# Minibinder edits against a RelE/ParE family toxin

The target is a bacterial type II toxin-antitoxin system toxin of the RelE/ParE family.

Target sequence: MKIKWSTQAELSYLENLNYWDNRNKSHTYSDKIDEELCKLEQEISISPYFLAQYIEHLDLYKRNFLNGKFAIFYQVSEEENLIRIIYFRSNKQKPL

Starting binder: SEEVREQLRRVAKRFKRLLAALAKESGVPEEVVEEFVNTSVDDFDPETIKKIQRKIVKPDPKWIKIIKYLVSRFQRLKEKQKKEEQ

The predicted pose of the binder on its target:
């Protein structure tokens, strides 16, 4: 399935990478986040429901990565053959 | 290395998506967006990015911050690629 990102999710993701680069004064962790997200996108593209938690009040699927530090929230449209990533969040943030 | 090349491709793809979204919100001419979207990863050019940024009339400061971050990230990875090829 194809993956599209909402603008808000894209900005949130890049803000997180920038935050960790500045905090750590190193690119090691942001490169790790990026690599693990790439692997997760490939998995979701093949099996969008596998290991996903369905979040009823949002009508979204949630997948965690990096030992539960981060999550993506996405819609699945089998008709469009499309996954739309709606949120990217650190799991330290207030619940949606 | 192949790892760094893939990292560069991912950064370039995010740039293209972000600039397309910004163009839609800010009224940047589609011909400028098309020029950028048609740029391959190997031809990715920071001057093309500046050209698009100059045509955005009143960008939200968070957009400018994130675009600068992506340019910095791309440049770092390009330099890493150069060192690995020596």
């Amino acid at each position: 399935m194809k993956i599209k990102w909402s603008t808000q999710a894209e900005l949130s993701y890049l803000e997180n990478l920038n935050y960790w680069d500045n905090r750590n004064k190193s690119h090691t962790y942001s490169d790790k986040i990026d690599e693990e997200l790439c692997k997760l996108e490939q998995e979701i593209s093949i099996s969008p429901y596998f290991l996903a938690q369905y979040i009823e009040h949002l009508d979204l699927y949630k997948r965690n990565f990096l030992n539960g530090k981060f999550a993506i929230f996405y819609q699945v449209s089998e008709e469009e053959n499309l996954i739309r990533i709606i949120y990217f969040r650190s799991n330290k943030q207030k619940p949606l | 290395s192949e790892e760094v090349r893939e990292q560069l491709r991912r950064v370039a793809k995010r740039f293209k998506r972000l600039l397309a979204a910004l163009a839609k919100e800010s009224g940047v001419p589609e011909e400028v967006v098309e020029e950028f979207v048609n740029t391959s990863v190997d031809d990715f050019d920071p001057e093309t990015i500046k050209k698009i940024q100059r045509k955005i009339v009143k960008p939200d400061p968070k957009w400018i911050k994130i675009i600068k971050y992506l340019v910095s990230r791309f440049q770092r990875l390009k330099e890493k690629q150069k060192k690995e090829e020596q």

All structures and outcomes here are model predictions, and none has been tested experimentally.

## W63→Y/I66→L/R76→Q

With W63→Y/I66→L/R76→Q, predicted association with the target is disfavored relative to the reference, the best design so far, which here is the starting binder. All three edits sit in binder helix 4. Y63 keeps target L11 but loses T7, and L66 covers target L11, L14 and E15 as isoleucine does. Q76 gives up the salt bridge to target D31 and hydrogen-bonds to H27. Binder L18 and R73 also lose touch with target L11 and S30, respectively, so the cost may be shared.

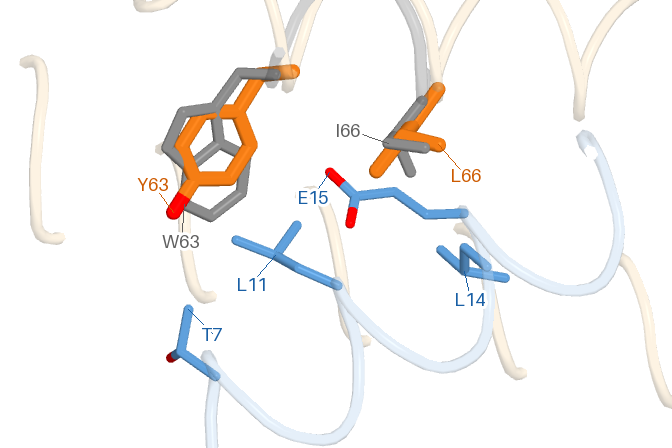
I66→L and W63→Y near target T7, L11, L14 and E15, with old side chains gray, new ones orange and target residues blue. These views use one predicted model apiece and draw its polar contacts as dashes; only those that persist from model to model count as bonds in the text.

## R17→Q/K65→R/L70→I

R17→Q/K65→R/L70→I is a probable impairment to binding. In helix 1, neutral Q17 only grazes target E10, where arginine forms a salt bridge. R65 gains a salt bridge to target E15, and I70 keeps the contact with target L14. The new charge pair may not make up for the old one, or isoleucine may fit less well.

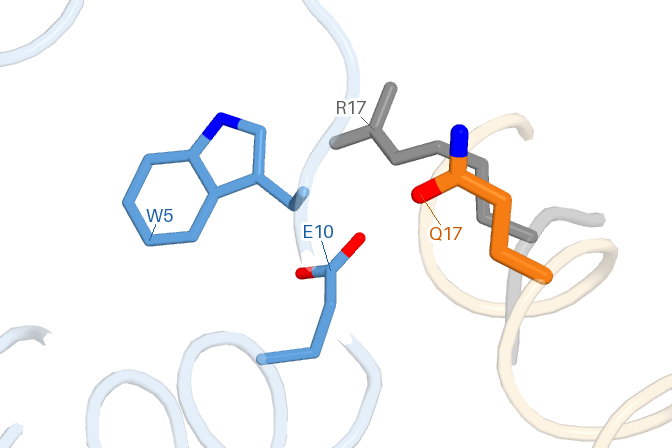
R17→Q beside target W5 and E10.

## R14→K/E25→S/L70→Y

The R14→K/E25→S/L70→Y candidate's affinity is estimated to be far below the reference's. The model cannot place it reliably. In the reference, binder R14 lies against target W5, E10 and Y13 and pairs with E10's charge, while L70 meets target L14 and E25 has no lasting contact. Lysine lacks arginine's flat guanidinium group, which suits aromatic neighbors, and tyrosine may crowd position 70.

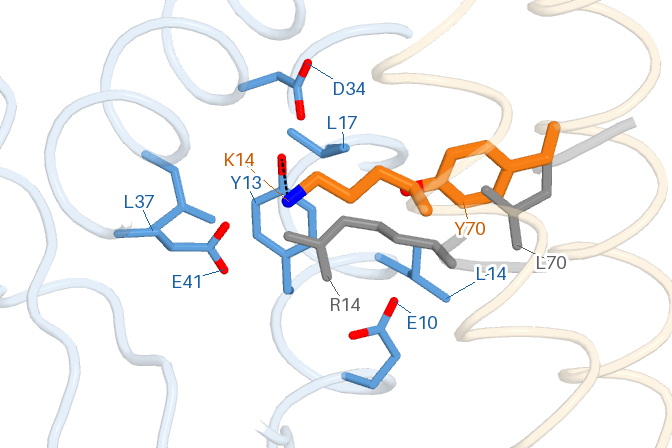
R14→K and L70→Y among target E10, Y13, L14, L17, D34, L37 and E41.

## E3→D/R17→H/R73→A

For the binder carrying E3→D/R17→H/R73→A, predicted association is strongly disfavored. None of the new side chains holds on to the target. Binder R17's salt bridge to target E10 disappears, as do R73's salt bridge to D31 and hydrogen bond to S30. These losses likely outweigh any relief from removing binder E3's like-charge approach to target E35.

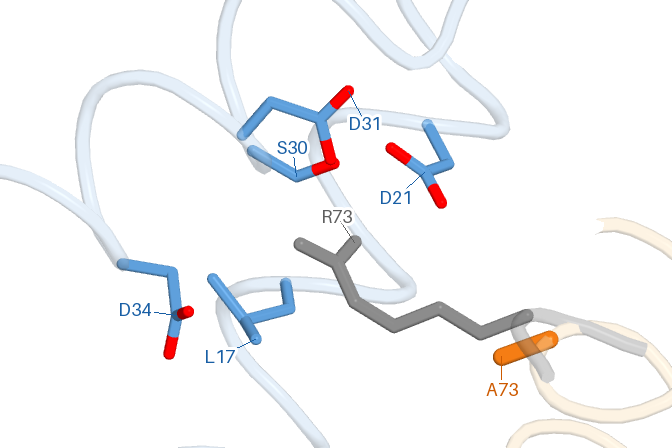
R73→A with target L17, D21, S30, D31 and D34.

## V37→M/K50→R/I64→V

V37→M/K50→R/I64→V is a probable wash. These positions, in binder helices 2, 3 and 4, make no lasting target contact before or after, which plausibly explains the tolerance. The reference stays.

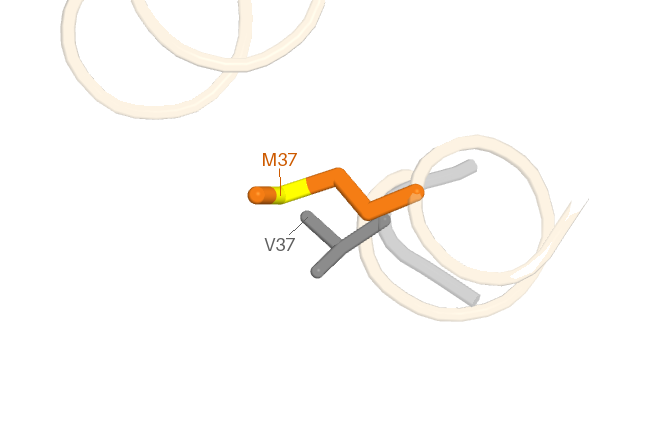
V37→M, with no target residue close enough to draw.

## W63→I/I66→M/R76→Y

The W63→I/I66→M/R76→Y candidate's affinity is estimated to be higher than the reference's. I63 keeps target L11 while releasing T7, and flexible M66 covers target L11, L14 and E15. Y76 replaces the salt bridge to target D31 with a hydrogen bond and rests against both H27 and D31. Binder K80 now pairs with D31, and binder Y69 reaches target L14.

Closer packing with D31's charge still paired may explain the gain, though no edit is isolated. This candidate becomes the reference.

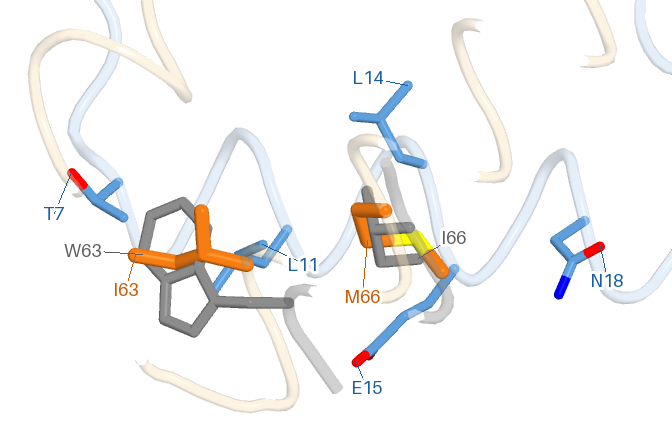
I66→M and W63→I beside target T7, L11, L14, E15 and N18.

## R17→W/L18→K/Y69→W

With R17→W/L18→K/Y69→W, predicted association is strongly disfavored. W69 preserves tyrosine's contacts with target L14, L17, N18 and D21, including the D21 hydrogen bond. However, W17 cannot form the salt bridge to target E10, and K18 abandons leucine's place against target E10 and L11. Binder I63 and L70 also lose their leucine partners, suggesting a loosened hydrophobic center.

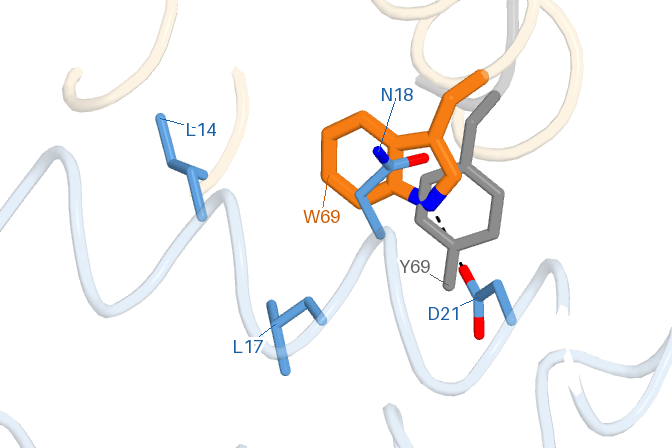
Y69→W near target L14, L17, N18 and D21, with the old binder laid onto the new pose.

## R14→G/Y69→F/L70→F

R14→G/Y69→F/L70→F is a probable severe impairment, and no trustworthy complex emerges. Glycine removes the side chain spanning target W5, E10 and Y13 and may destabilize helix 1. F69 lacks the hydroxyl for hydrogen bonding to target D21, and F70 adds bulk where leucine meets target L14. Any of these could contribute.

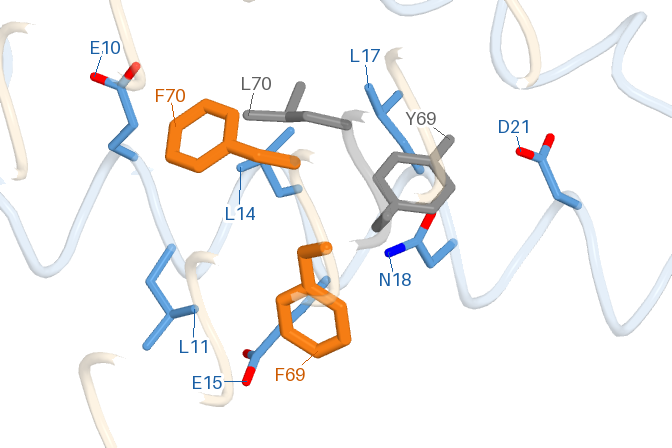
Y69→F and L70→F with target E10, L11, L14, E15, L17, N18 and D21.

## E3→D/A21→I/R73→Y

The E3→D/A21→I/R73→Y candidate's affinity is estimated to be lower than the reference's. D3 stays clear of target E35, and I21 firms up a faint contact with target T7. Y73 lies against target H27 and S30 and hydrogen-bonds to D31, but forfeits arginine's salt bridge. Despite added contacts elsewhere, the result suggests that position 73 prefers a positive charge.

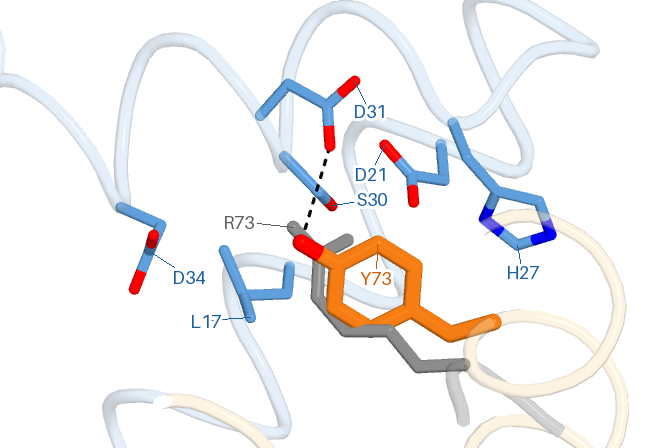
R73→Y among target L17, D21, H27, S30, D31 and D34.

## R10→I/I63→L/K80→M

For the binder carrying R10→I/I63→L/K80→M, predicted association is strongly disfavored. Its placement is uncertain. In the reference, binder R10 pairs with target D34 and touches C38, and K80 pairs with target D31. Neutralizing both seems a likelier cause than the conservative exchange at position 63, beside target L11.

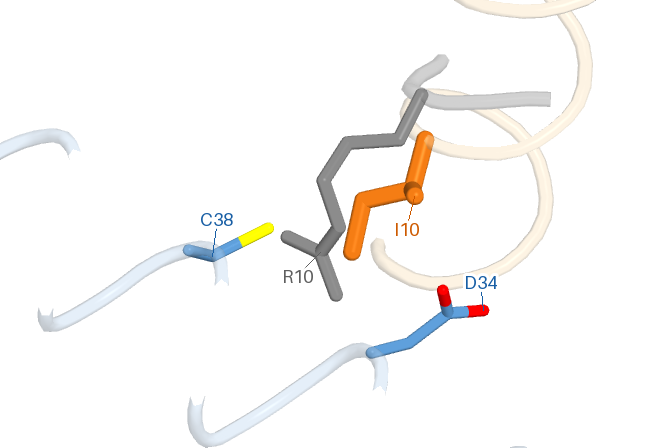
R10→I near target D34 and C38.

## R10→Y/R14→V/M66→Y

R10→Y/R14→V/M66→Y is a probable major impairment. Y10 spreads over target Y13, D34, L37, C38 and E41, hydrogen-bonding to E41, but loses the D34 salt bridge. Short V14 reaches target Y13 and L14 while losing W5 and E10. Y66 keeps methionine's partners, and binder L18 leaves target E10 and L11. The aromatic ring's broad coverage apparently cannot offset the missing arginines and disturbed packing.

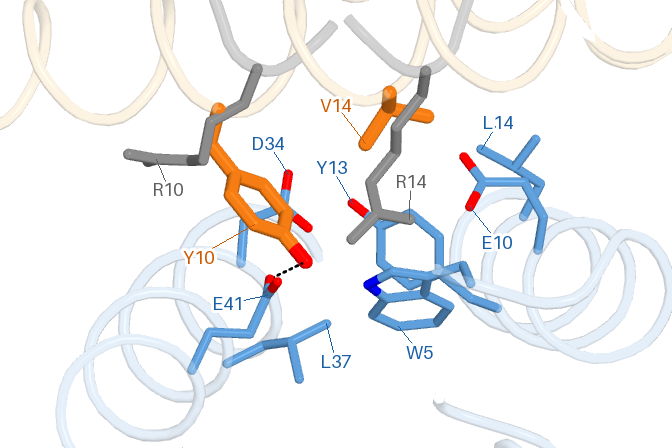
R10→Y and R14→V with target W5, E10, Y13, L14, D34, L37 and E41.

## R10→E/I63→A/R73→Q

The R10→E/I63→A/R73→Q candidate's affinity is estimated to be far lower than the reference's. No dependable binding mode is found. E10 in the binder would face the like-charged target D34, Q73 cannot form a salt bridge with target D31, and A63 offers little surface to target L11. Both charge matching and packing probably suffer.

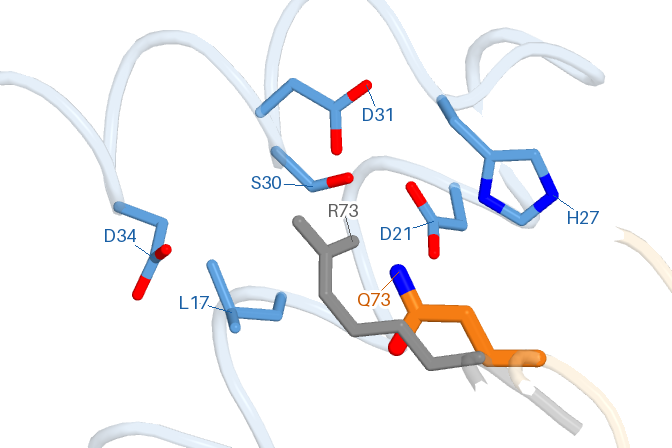
R73→Q among target L17, D21, H27, S30, D31 and D34.

## Q7→A/A23→L/K62→R

With Q7→A/A23→L/K62→R, predicted association is favored over the reference. In helix 4, K62 only brushes target L11, whereas the longer R62 settles against it and forms a salt bridge with target E15. In helix 1, A7 gives up glutamine's hydrogen bond to target D31, and position 23 remains off the interface. R62 is the most plausible source of the gain, though it is not tested alone. All three edits carry forward into the new reference.

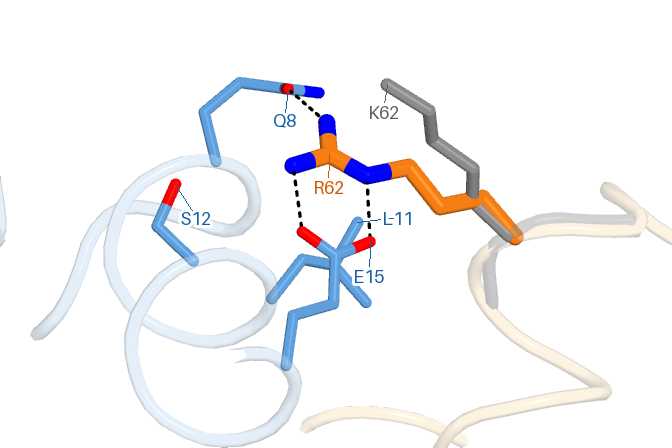
K62→R beside target Q8, L11, S12 and E15.

## R10→L/R17→I/Y69→Q

R10→L/R17→I/Y69→Q is a probable severe impairment. Binder L10 and I17 cannot form the salt bridges to target D34 and E10, although I17 gains packing against target E10, Y13 and L14. Q69 trades tyrosine's broad footprint for a hydrogen bond to target N18. The binder repositions, with its R14 leaving target W5 and E10 for L14 and D21, which suggests that the replaced residues help fix its alignment.

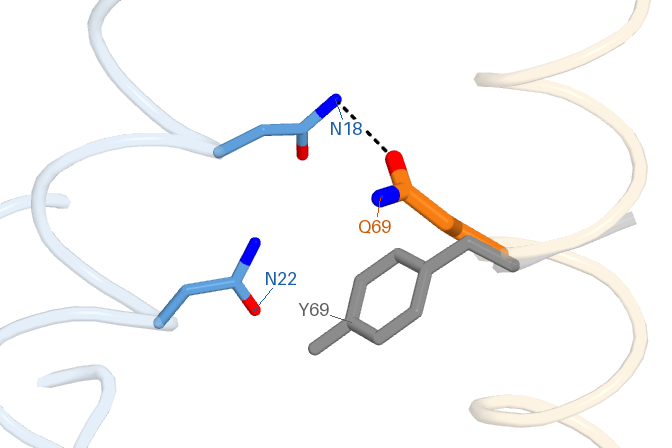
Y69→Q near target N18 and N22, with the old binder laid onto the new pose.

## R14→M/R62→K/Y69→L

The R14→M/R62→K/Y69→L candidate's affinity is estimated to be well below the reference's. M14 still touches target W5, E10 and Y13 but lacks the charge to pair with E10. K62 keeps target L11 and loses the E15 salt bridge. L69 meets target L14, E15 and N18, losing L17 and D21, and the binder sits differently overall. Greasy contact alone seems a poor substitute for these polar links.

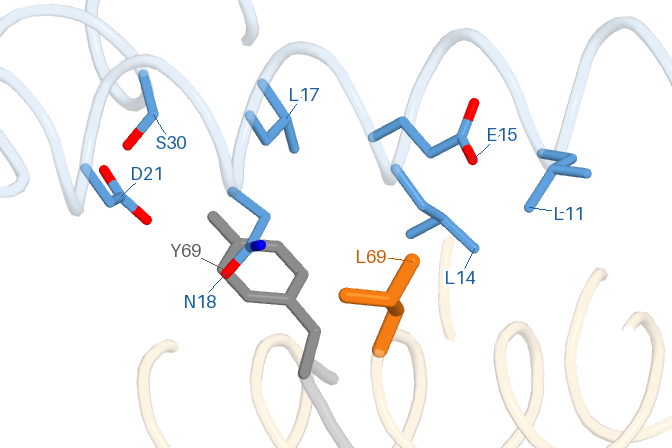
Y69→L with target L11, L14, E15, L17, N18, D21 and S30.

## R62→V/R73→S/K80→Y

For the binder carrying R62→V/R73→S/K80→Y, predicted association is strongly disfavored. The model settles on no credible arrangement. The edits strip helix 4 of the charges that pair with target E15 (from R62) and D31 (from R73 and K80), a likely reason for the drop.

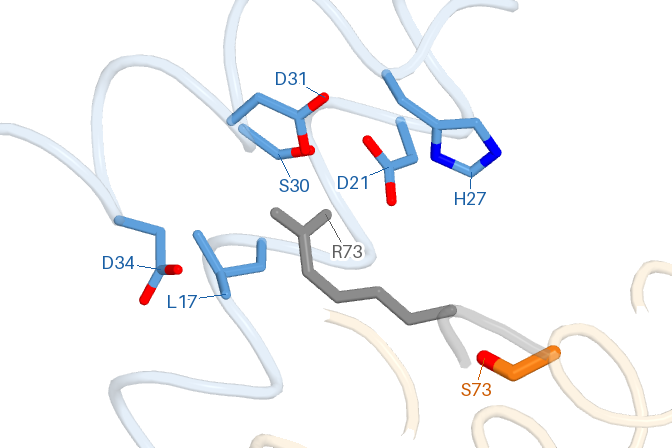
R73→S among target L17, D21, H27, S30, D31 and D34.

## E3→R/Q53→L/K78→R

E3→R/Q53→L/K78→R is a probable wash. R3 turns a like-charge approach to target E35 into a salt bridge, while binder positions 53 and 78 stay off the interface. The contacts do not explain the lack of gain, though a pair near the binder's terminus may be too exposed to matter. The reference is retained.

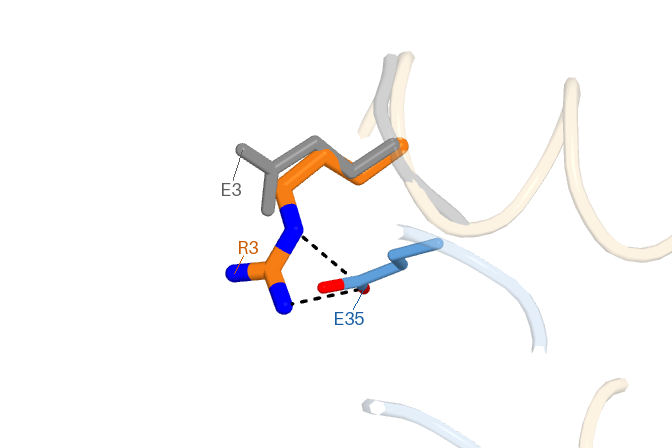
E3→R beside target E35.

## Final design

The best design overall combines W63→I/I66→M/R76→Y with Q7→A/A23→L/K62→R. It is predicted to bind better than the starting binder, with a confidently modelled interface.

Final sequence: SEEVREALRRVAKRFKRLLAALLKESGVPEEVVEEFVNTSVDDFDPETIKKIQRKIVKPDPRIIKMIKYLVSRFQYLKEKQKKEEQ

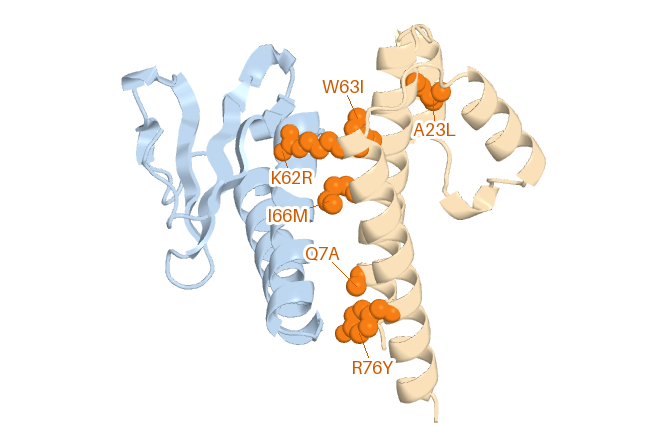
The whole final complex, with the target pale blue, the binder pale orange and side chains that differ from the start as orange spheres.

## What the predictions favor

The predictions favor binder helices 1 and 4 covering a hydrophobic patch around target L11 and L14, with positive charges meeting the surrounding acids. Because edits come in groups, preferences at single positions are inferences.

On helix 1, the favored residues are arginine at 10 for target D34, at 14 for target W5, E10 and Y13, and at 17 for target E10, with leucine at 18 against target L11.

On helix 4, I63, M66 and L70 supply flexible or medium-sized nonpolar side chains for the target's leucines. Binder R62 combines packing with a salt bridge to target E15, and Y69 provides a broad ring and a hydrogen bond to target D21. Target D31 is best served by binder R73 and K80 together with Y76.

The predictions argue against neutralizing or reversing these positive charges, putting a charge at 18, shrinking 14 or 69, or placing an aromatic ring at 70. Extra contacts do not guarantee a predicted gain, and changes at binder position 3 or away from the interface show little benefit in themselves.